User: The target is a helix-turn-helix domain-containing protein from Francisella: MKSKTQMILEHLQRGDTLSTWEAIQLYKSTRLPAVVKVLSNRGYQIENISPSKNRFGVYRLIKSKNNQTQH
The starting binder is a nanobody: EVQLVESGGGTVQPGGSLRLSCEVSGTDIRINTMGWDRQAPGKQRELVATISRRGRTAYADSVKGRFAISRDKDKNTVYLEMNNLKPEDTAVYYCDVLIRDLPSGKYTFSWGQGTQVTVSS

Co-folded model of the target and the binder:
Amino acid sequence: MKSKTQMILEHLQRGDTLSTWEAIQLYKSTRLPAVVKVLSNRGYQIENISPSKNRFGVYRLIKSKNNQTQH
Amino acid sequence: EVQLVESGGGTVQPGGSLRLSCEVSGTDIRINTMGWDRQAPGKQRELVATISRRGRTAYADSVKGRFAISRDKDKNTVYLEMNNLKPEDTAVYYCDVLIRDLPSGKYTFSWGQGTQVTVSS
């Protein structure tokens, strides 16, 4: 069974944005900012694109600039 | 400049159906997530449904199974099919979109003027 963190990572990897509200509805995840911090510590570049915020966060994965670790 | 025009509101009996539409227009924009908020008198505005650029939908628990959101990417239009309407669904419904201004790369939230939905016996 996939974890909420894994489901959220896969959502972002598909190229969709994800708001804090959507994370609750789709994945039952009430702490999206904490999940984003965990993923960032693993090397994923995720930005909060919410325009003026006081509303909710909206996150997206920045195009992969993953280091070329092989080849 | 961005314009959002909601339509499709009205008065229906409990158990009835309505279809809301919102057409988004503007120069040099890309429309990201689209959605619908509602606000009943004396209540806080609440999100009801969203649909992502790639078509993924999300719903508030209070409307799951009764409402269906969809979008037409060719016309920048979002729809809300509302079925089995209840008196507690009475509210002003607002189109709610996340827009990227292409020249600047900046995002904004934009809302329409709202359309009234009234469910009364």
Where do they meet?

Expert: Numbering each chain sequentially, the binder's CDR1 meets target Thr17, and CDR2 covers target Arg14, Asp16 and the helix from Trp21 to Leu26. CDR3 and the framework reach target Ile49, Pro51, Arg55 and Phe56. All structures and binding effects here are computed, not measured.

User: Binder Arg54 touches target Arg14 and Asp16, and binder Arg56 rests on target Leu26, near Arg14. Classify aspartate in place of Arg54 with tryptophan in place of Arg56: enhancing, neutral or detrimental?

Expert: Strongly detrimental to predicted affinity. Trp56 leaves target Leu26 for Arg14. Asp54 loses the hydrogen bond to target Arg14's backbone and probably repels Asp16.

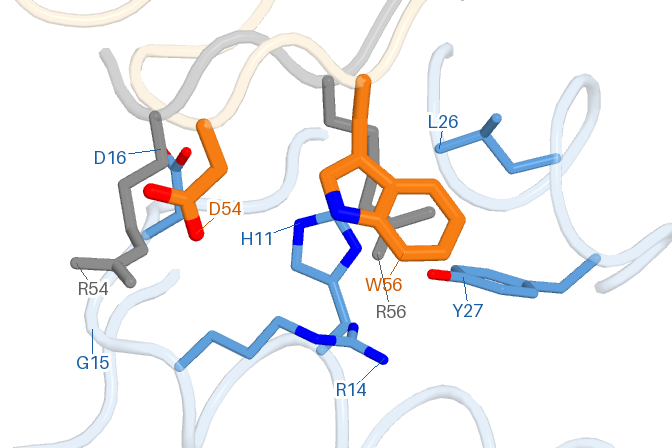
Arg54 to aspartate and Arg56 to tryptophan near target Arg14 and Asp16, with old side chains gray, new ones orange and target residues blue. Dashes in these pictures mark polar contacts in a single prediction; the text goes by what most predictions agree on, which may be fewer bonds.

User: Binder Arg53 and Tyr59 only graze the target, while Tyr107 contacts target Ile49. What's the effect of lysine, glutamate and phenylalanine in their respective places?

Expert: Very negative, by prediction. No reliable pose emerges, so contacts cannot explain it.

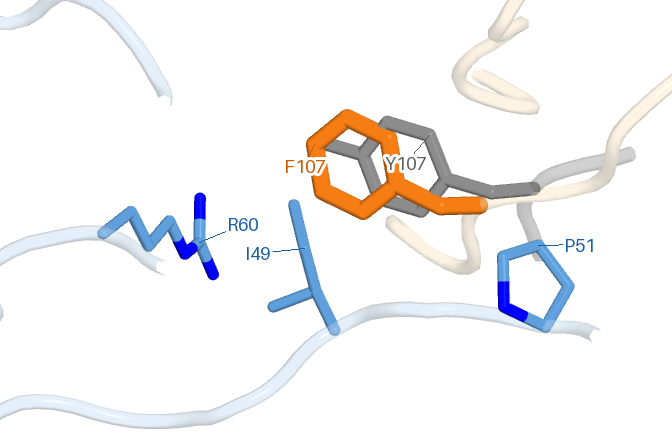
Tyr107 to phenylalanine near target Ile49.

User: Binder Ala58 touches target Gln25 and Leu26, and Phe109 covers target Pro51, Arg55 and Phe56. Do threonine, phenylalanine and valine in place of Ala58, Tyr59 and Phe109 reduce binding?

Expert: Yes, predicted binding falls sharply. The pose is uncertain, though losing the ring at 109 may contribute.

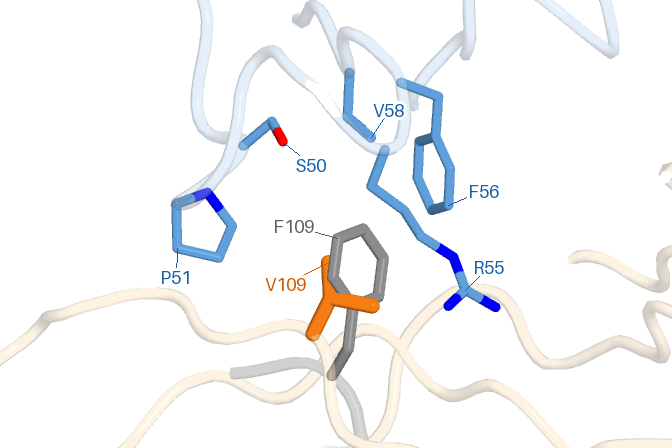
Phe109 to valine near target Pro51, Arg55 and Phe56.

User: Binder Asn32 and Thr50 hydrogen-bond to target Thr17 and Glu22 respectively, and Asp96 pairs with target Arg55. Would tyrosine in place of Asn32 and Asp96, with phenylalanine in place of Thr50, destabilise the complex?

Expert: Yes, severe destabilisation is expected. The variant has no dependable pose; large rings may fit these polar sites poorly.

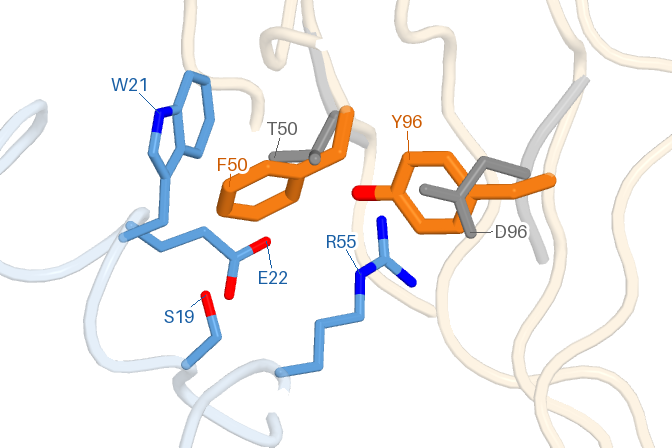
Thr50 to phenylalanine and Asp96 to tyrosine, overlaid on the starting pose near target Glu22 and Arg55.

User: Say whether serine in place of Asp96 and phenylalanine in place of Tyr107, the partners of target Arg55 and Ile49, raise binding.

Expert: They don't; predicted binding drops steeply. Without a trustworthy pose, the cause stays open.

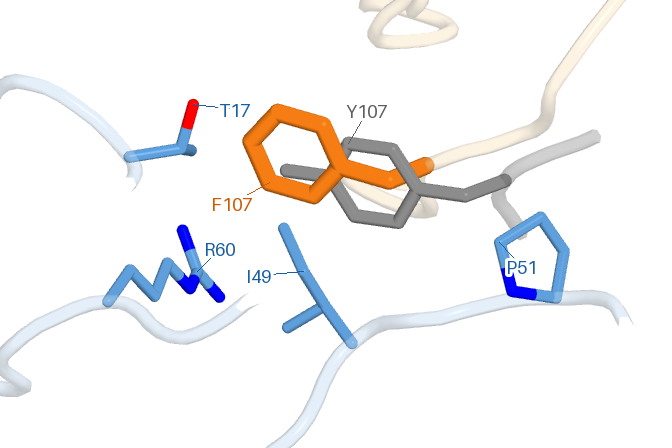
Tyr107 to phenylalanine near target Ile49 and Arg60.

User: Classify aspartate in place of Asn32, tryptophan in place of Tyr107 and tyrosine in place of Phe109, which meet target Thr17, Ile49 and the Pro51 loop respectively.

Expert: Enhancing, in the model, so this variant becomes the running best. Asp32 keeps the bond to target Thr17, Trp107 spans target Thr17, Ile49 and Arg60, and Tyr109 touches target Pro51 and Asn54. Tryptophan's broader ring plausibly helps, but no substitution is isolated.

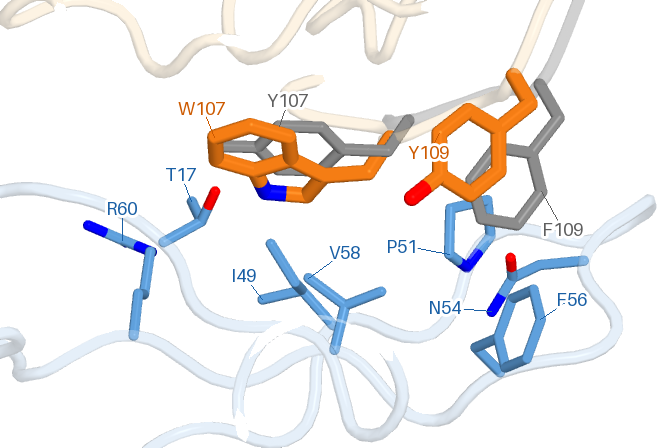
Phe109 to tyrosine and Tyr107 to tryptophan near target Ile49, Pro51 and Arg60.

User: Binder Tyr59 brushes target Trp21 and Gln25. What's the effect of arginine in its place?

Expert: Neutral for predicted binding, probably because arginine is equally peripheral. Tyr59 stays.

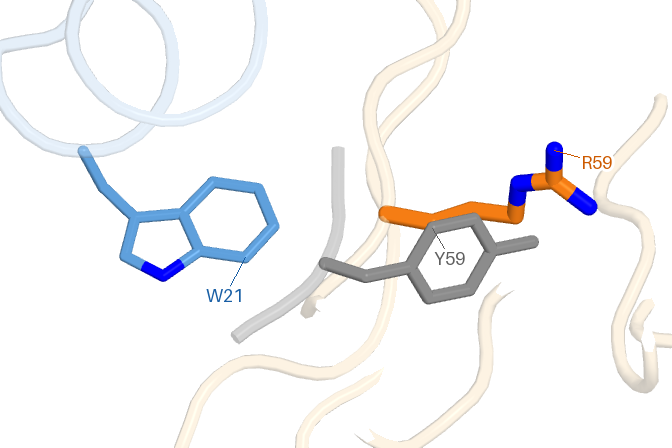
Tyr59 to arginine near target Trp21.

User: Binder Arg56 touches target Leu26, Leu98 touches target Thr17 and Pro51, and Tyr109 touches target Pro51 and Asn54. Does lysine in place of Arg56 and Tyr109, with valine in place of Leu98, reduce binding?

Expert: Yes, it reduces predicted binding. Lys56 behaves like arginine, but Val98 and Lys109 retain only target Pro51, and binder Trp107 loses target Thr17. Thinner packing is a likely cause.

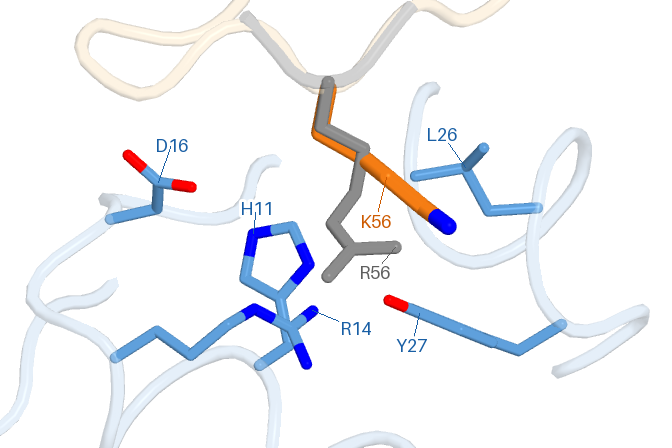
Arg56 to lysine near target Arg14 and Leu26.

User: In the running best, binder Asp96 has no consistent partner. Would asparagine in its place destabilise the complex?

Expert: No, it is predicted to stabilise it, and is carried forward. Asn96 only skims target Arg55, but binder Tyr109 and Trp111 now lie against that arginine. With binder Asp37 already pairing with it, a second acid may be unnecessary.

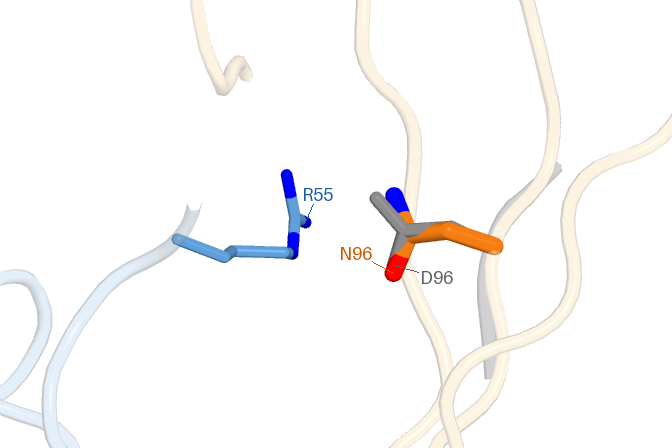
Asp96 to asparagine near target Arg55.

User: Binder Asp32 bonds to target Thr17, Trp107 now covers target Ile49, Pro51 and Arg60, and Tyr109 covers target Pro51 and Arg55. Say whether glutamine, tyrosine and tryptophan in their respective places raise binding.

Expert: They don't; modelled binding is far weaker. Gln32 loses target Thr17, Tyr107 keeps only target Ile49, and Trp109 trades target Arg55 for Val58. Binder Trp111 also leaves that arginine, and the losses probably add up.

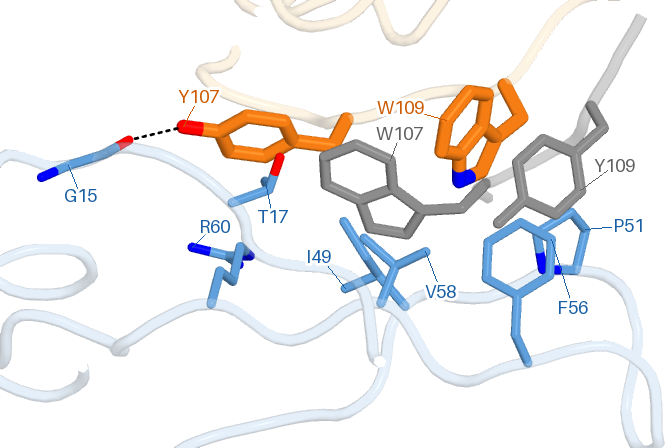
Tyr109 to tryptophan and Trp107 to tyrosine near target Ile49, Pro51 and Val58.

User: Classify lysine in place of Asp32 with glycine in place of Ser52, the hydrogen-bond partners of target Thr17 and Asp16.

Expert: Highly detrimental, as computed. Lys32 finds no stable partner and Gly52 scarcely reaches target Asp16, suggesting that one or both bonds matter.

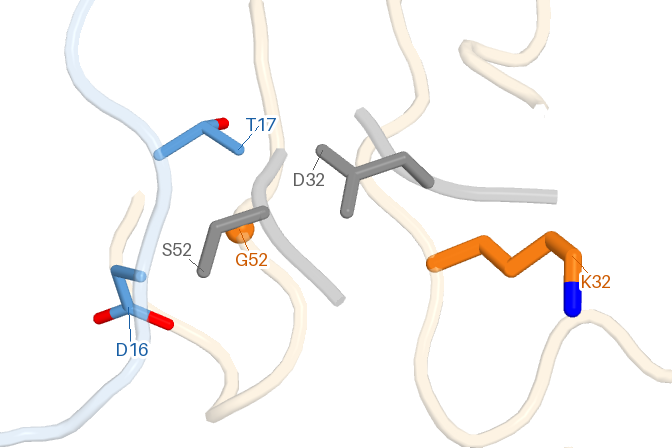
Ser52 to glycine and Asp32 to lysine near target Asp16 and Thr17.

User: Binder Ser52 holds target Asp16, Tyr59 is peripheral, and Leu98 touches target Pro51. What's the effect of histidine, leucine and asparagine in their respective places?

Expert: Strongly negative for predicted binding. His52 adds bonds to target Thr17 and Glu22, and binder Arg56 to target His11 and Asp16. However, Asn98 leaves target Pro51, binder Asp37 loses its salt bridge, and binder Arg54 releases target Asp16. These losses apparently outweigh the gains.

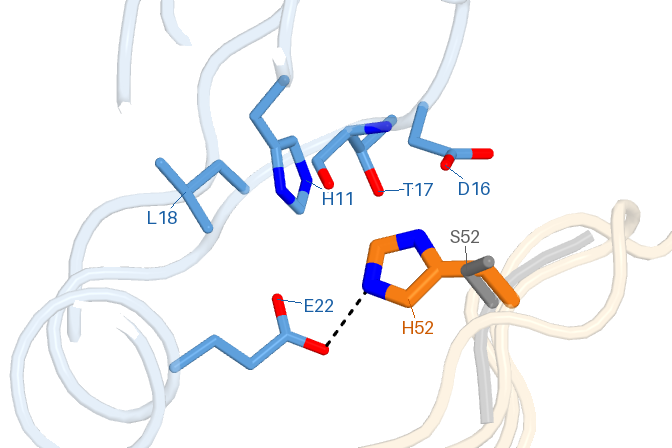
Ser52 to histidine near target Asp16, Thr17 and Glu22.

User: Do phenylalanine in place of Arg56, aspartate in place of Asn96 and tyrosine in place of Trp107 reduce binding? Those sit by target Leu26, Arg55 and the Ile49 patch respectively.

Expert: Yes, predicted binding falls greatly, although Asp96 regains its salt bridge to target Arg55. Phe56 trades target Leu26 for Arg14, Tyr107 loses target Pro51, and binder Asp32 loses its hydrogen bond. Any of these could contribute.

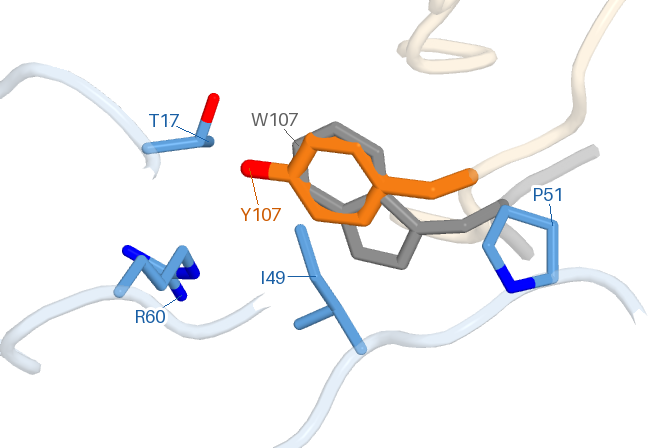
Trp107 to tyrosine near target Ile49, Pro51 and Arg60.

User: Binder Arg54 bonds to target Arg14 and Asp16, while Arg56 lies on target Leu26 near Arg14. Would threonine in place of both destabilise the complex?

Expert: No, stabilisation is expected, making this the running best. Thr54 bonds to target Asp16 through both backbone and side chain. Thr56 bonds to target Arg14 while keeping Leu26, and binder Arg53 reaches target Gly15's backbone. The small hydroxyl groups probably suit this mixed-charge patch by bonding without repulsion.

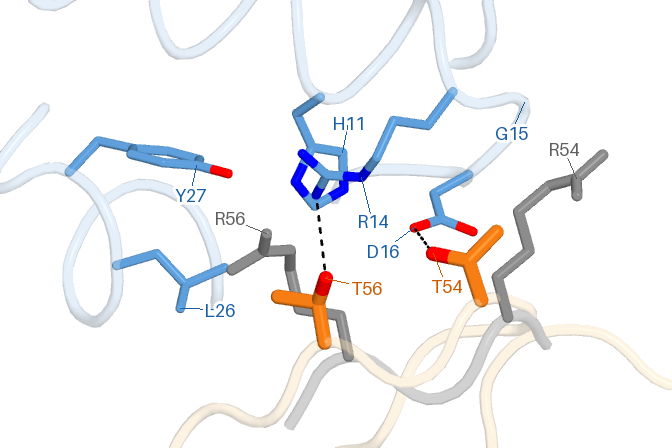
Arg54 and Arg56 to threonine near target Arg14, Asp16 and Leu26.

User: Binder Thr56 holds target Arg14 and Leu26, while Thr57 and Tyr59 make only glancing contact. Say whether aspartate, lysine and phenylalanine in their respective places raise binding.

Expert: They don't; they lower predicted binding. Asp56 gains a salt bridge to target Arg14 and a bond to His11, but loses Leu26 and approaches the like-charged Asp16, which may cost more.

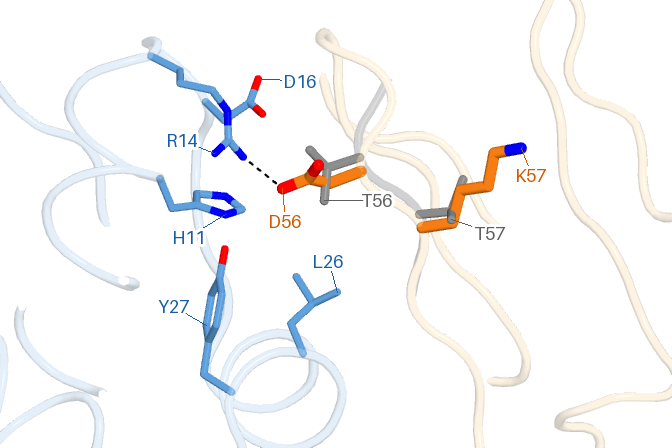
Thr56 to aspartate and Thr57 to lysine near target Arg14, Asp16 and Leu26.

User: Classify phenylalanine in place of the peripheral Tyr59, with arginine in place of Pro103 and Lys106, which lack lasting target contacts.

Expert: Neutral, by prediction, presumably because all three remain marginal to the interface. The running best is unchanged.

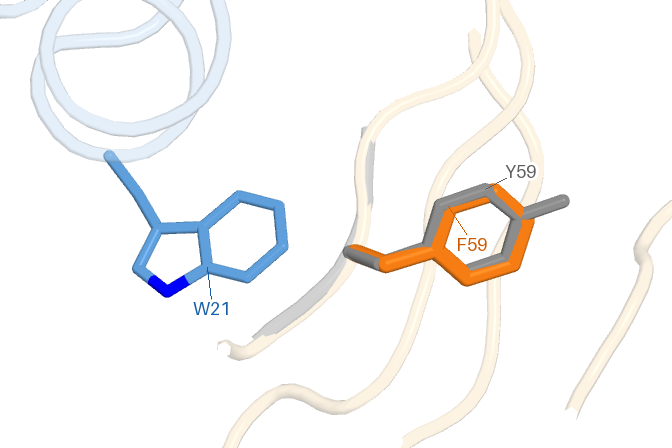
Tyr59 to phenylalanine near target Trp21.

User: What's the effect of lysine in place of binder Ser52, which bonds to target Asp16?

Expert: Neutral for modelled binding, so serine stays. Lys52 bonds to target Thr17 and pairs with Glu22, and CDR3 gains contacts. Losing serine's bond, binder Thr50's packing against target Glu22 and binder Arg53's bond to target Gly15 may offset this.

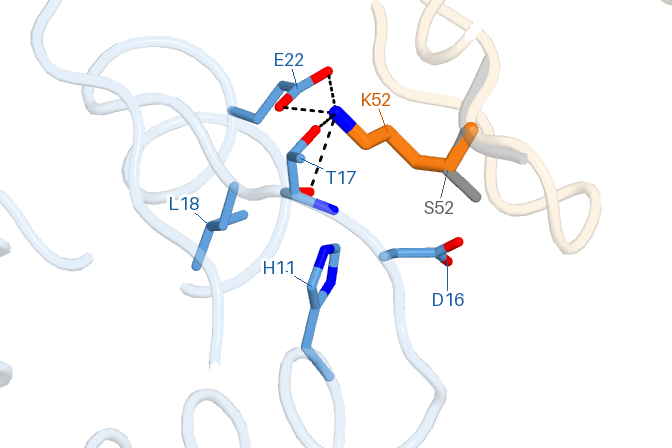
Ser52 to lysine near target Asp16, Thr17 and Glu22.

User: Which design is best overall?

Expert: The one with Asp32, Thr54, Thr56, Asn96, Trp107 and Tyr109, which has a confidently modelled interface and far better predicted binding than the start: EVQLVESGGGTVQPGGSLRLSCEVSGTDIRIDTMGWDRQAPGKQRELVATISRTGTTAYADSVKGRFAISRDKDKNTVYLEMNNLKPEDTAVYYCNVLIRDLPSGKWTYSWGQGTQVTVSS

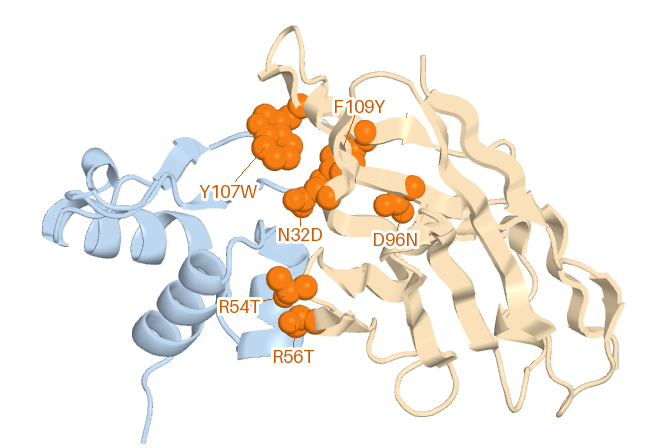
The whole final complex, with the target pale blue, the binder pale orange and changed side chains as orange spheres.

User: What does this target want from a binder?

Expert: The predictions favor short hydrogen-bonding side chains around target Arg14, Asp16, Thr17 and Glu22, supplied by binder Asp32, Thr33, Thr50, Ser52, Thr54 and Thr56, though lysine is tolerated at 52.

They also favor broad packing: binder Leu47 against target Trp21 and Phe56, and binder Leu98, Trp107 and Tyr109 across target Ile49 and Pro51. Target Arg55 is best served by binder Asp37's charge and the rings of Tyr109 and Trp111, with neutral asparagine at 96.

They disfavor acids at binder 54 or 56, aromatics at 56, longer side chains at 32, glycine at 52, and smaller residues at 98, 107 or 109. Those cautions come from combined substitutions, so each is tentative.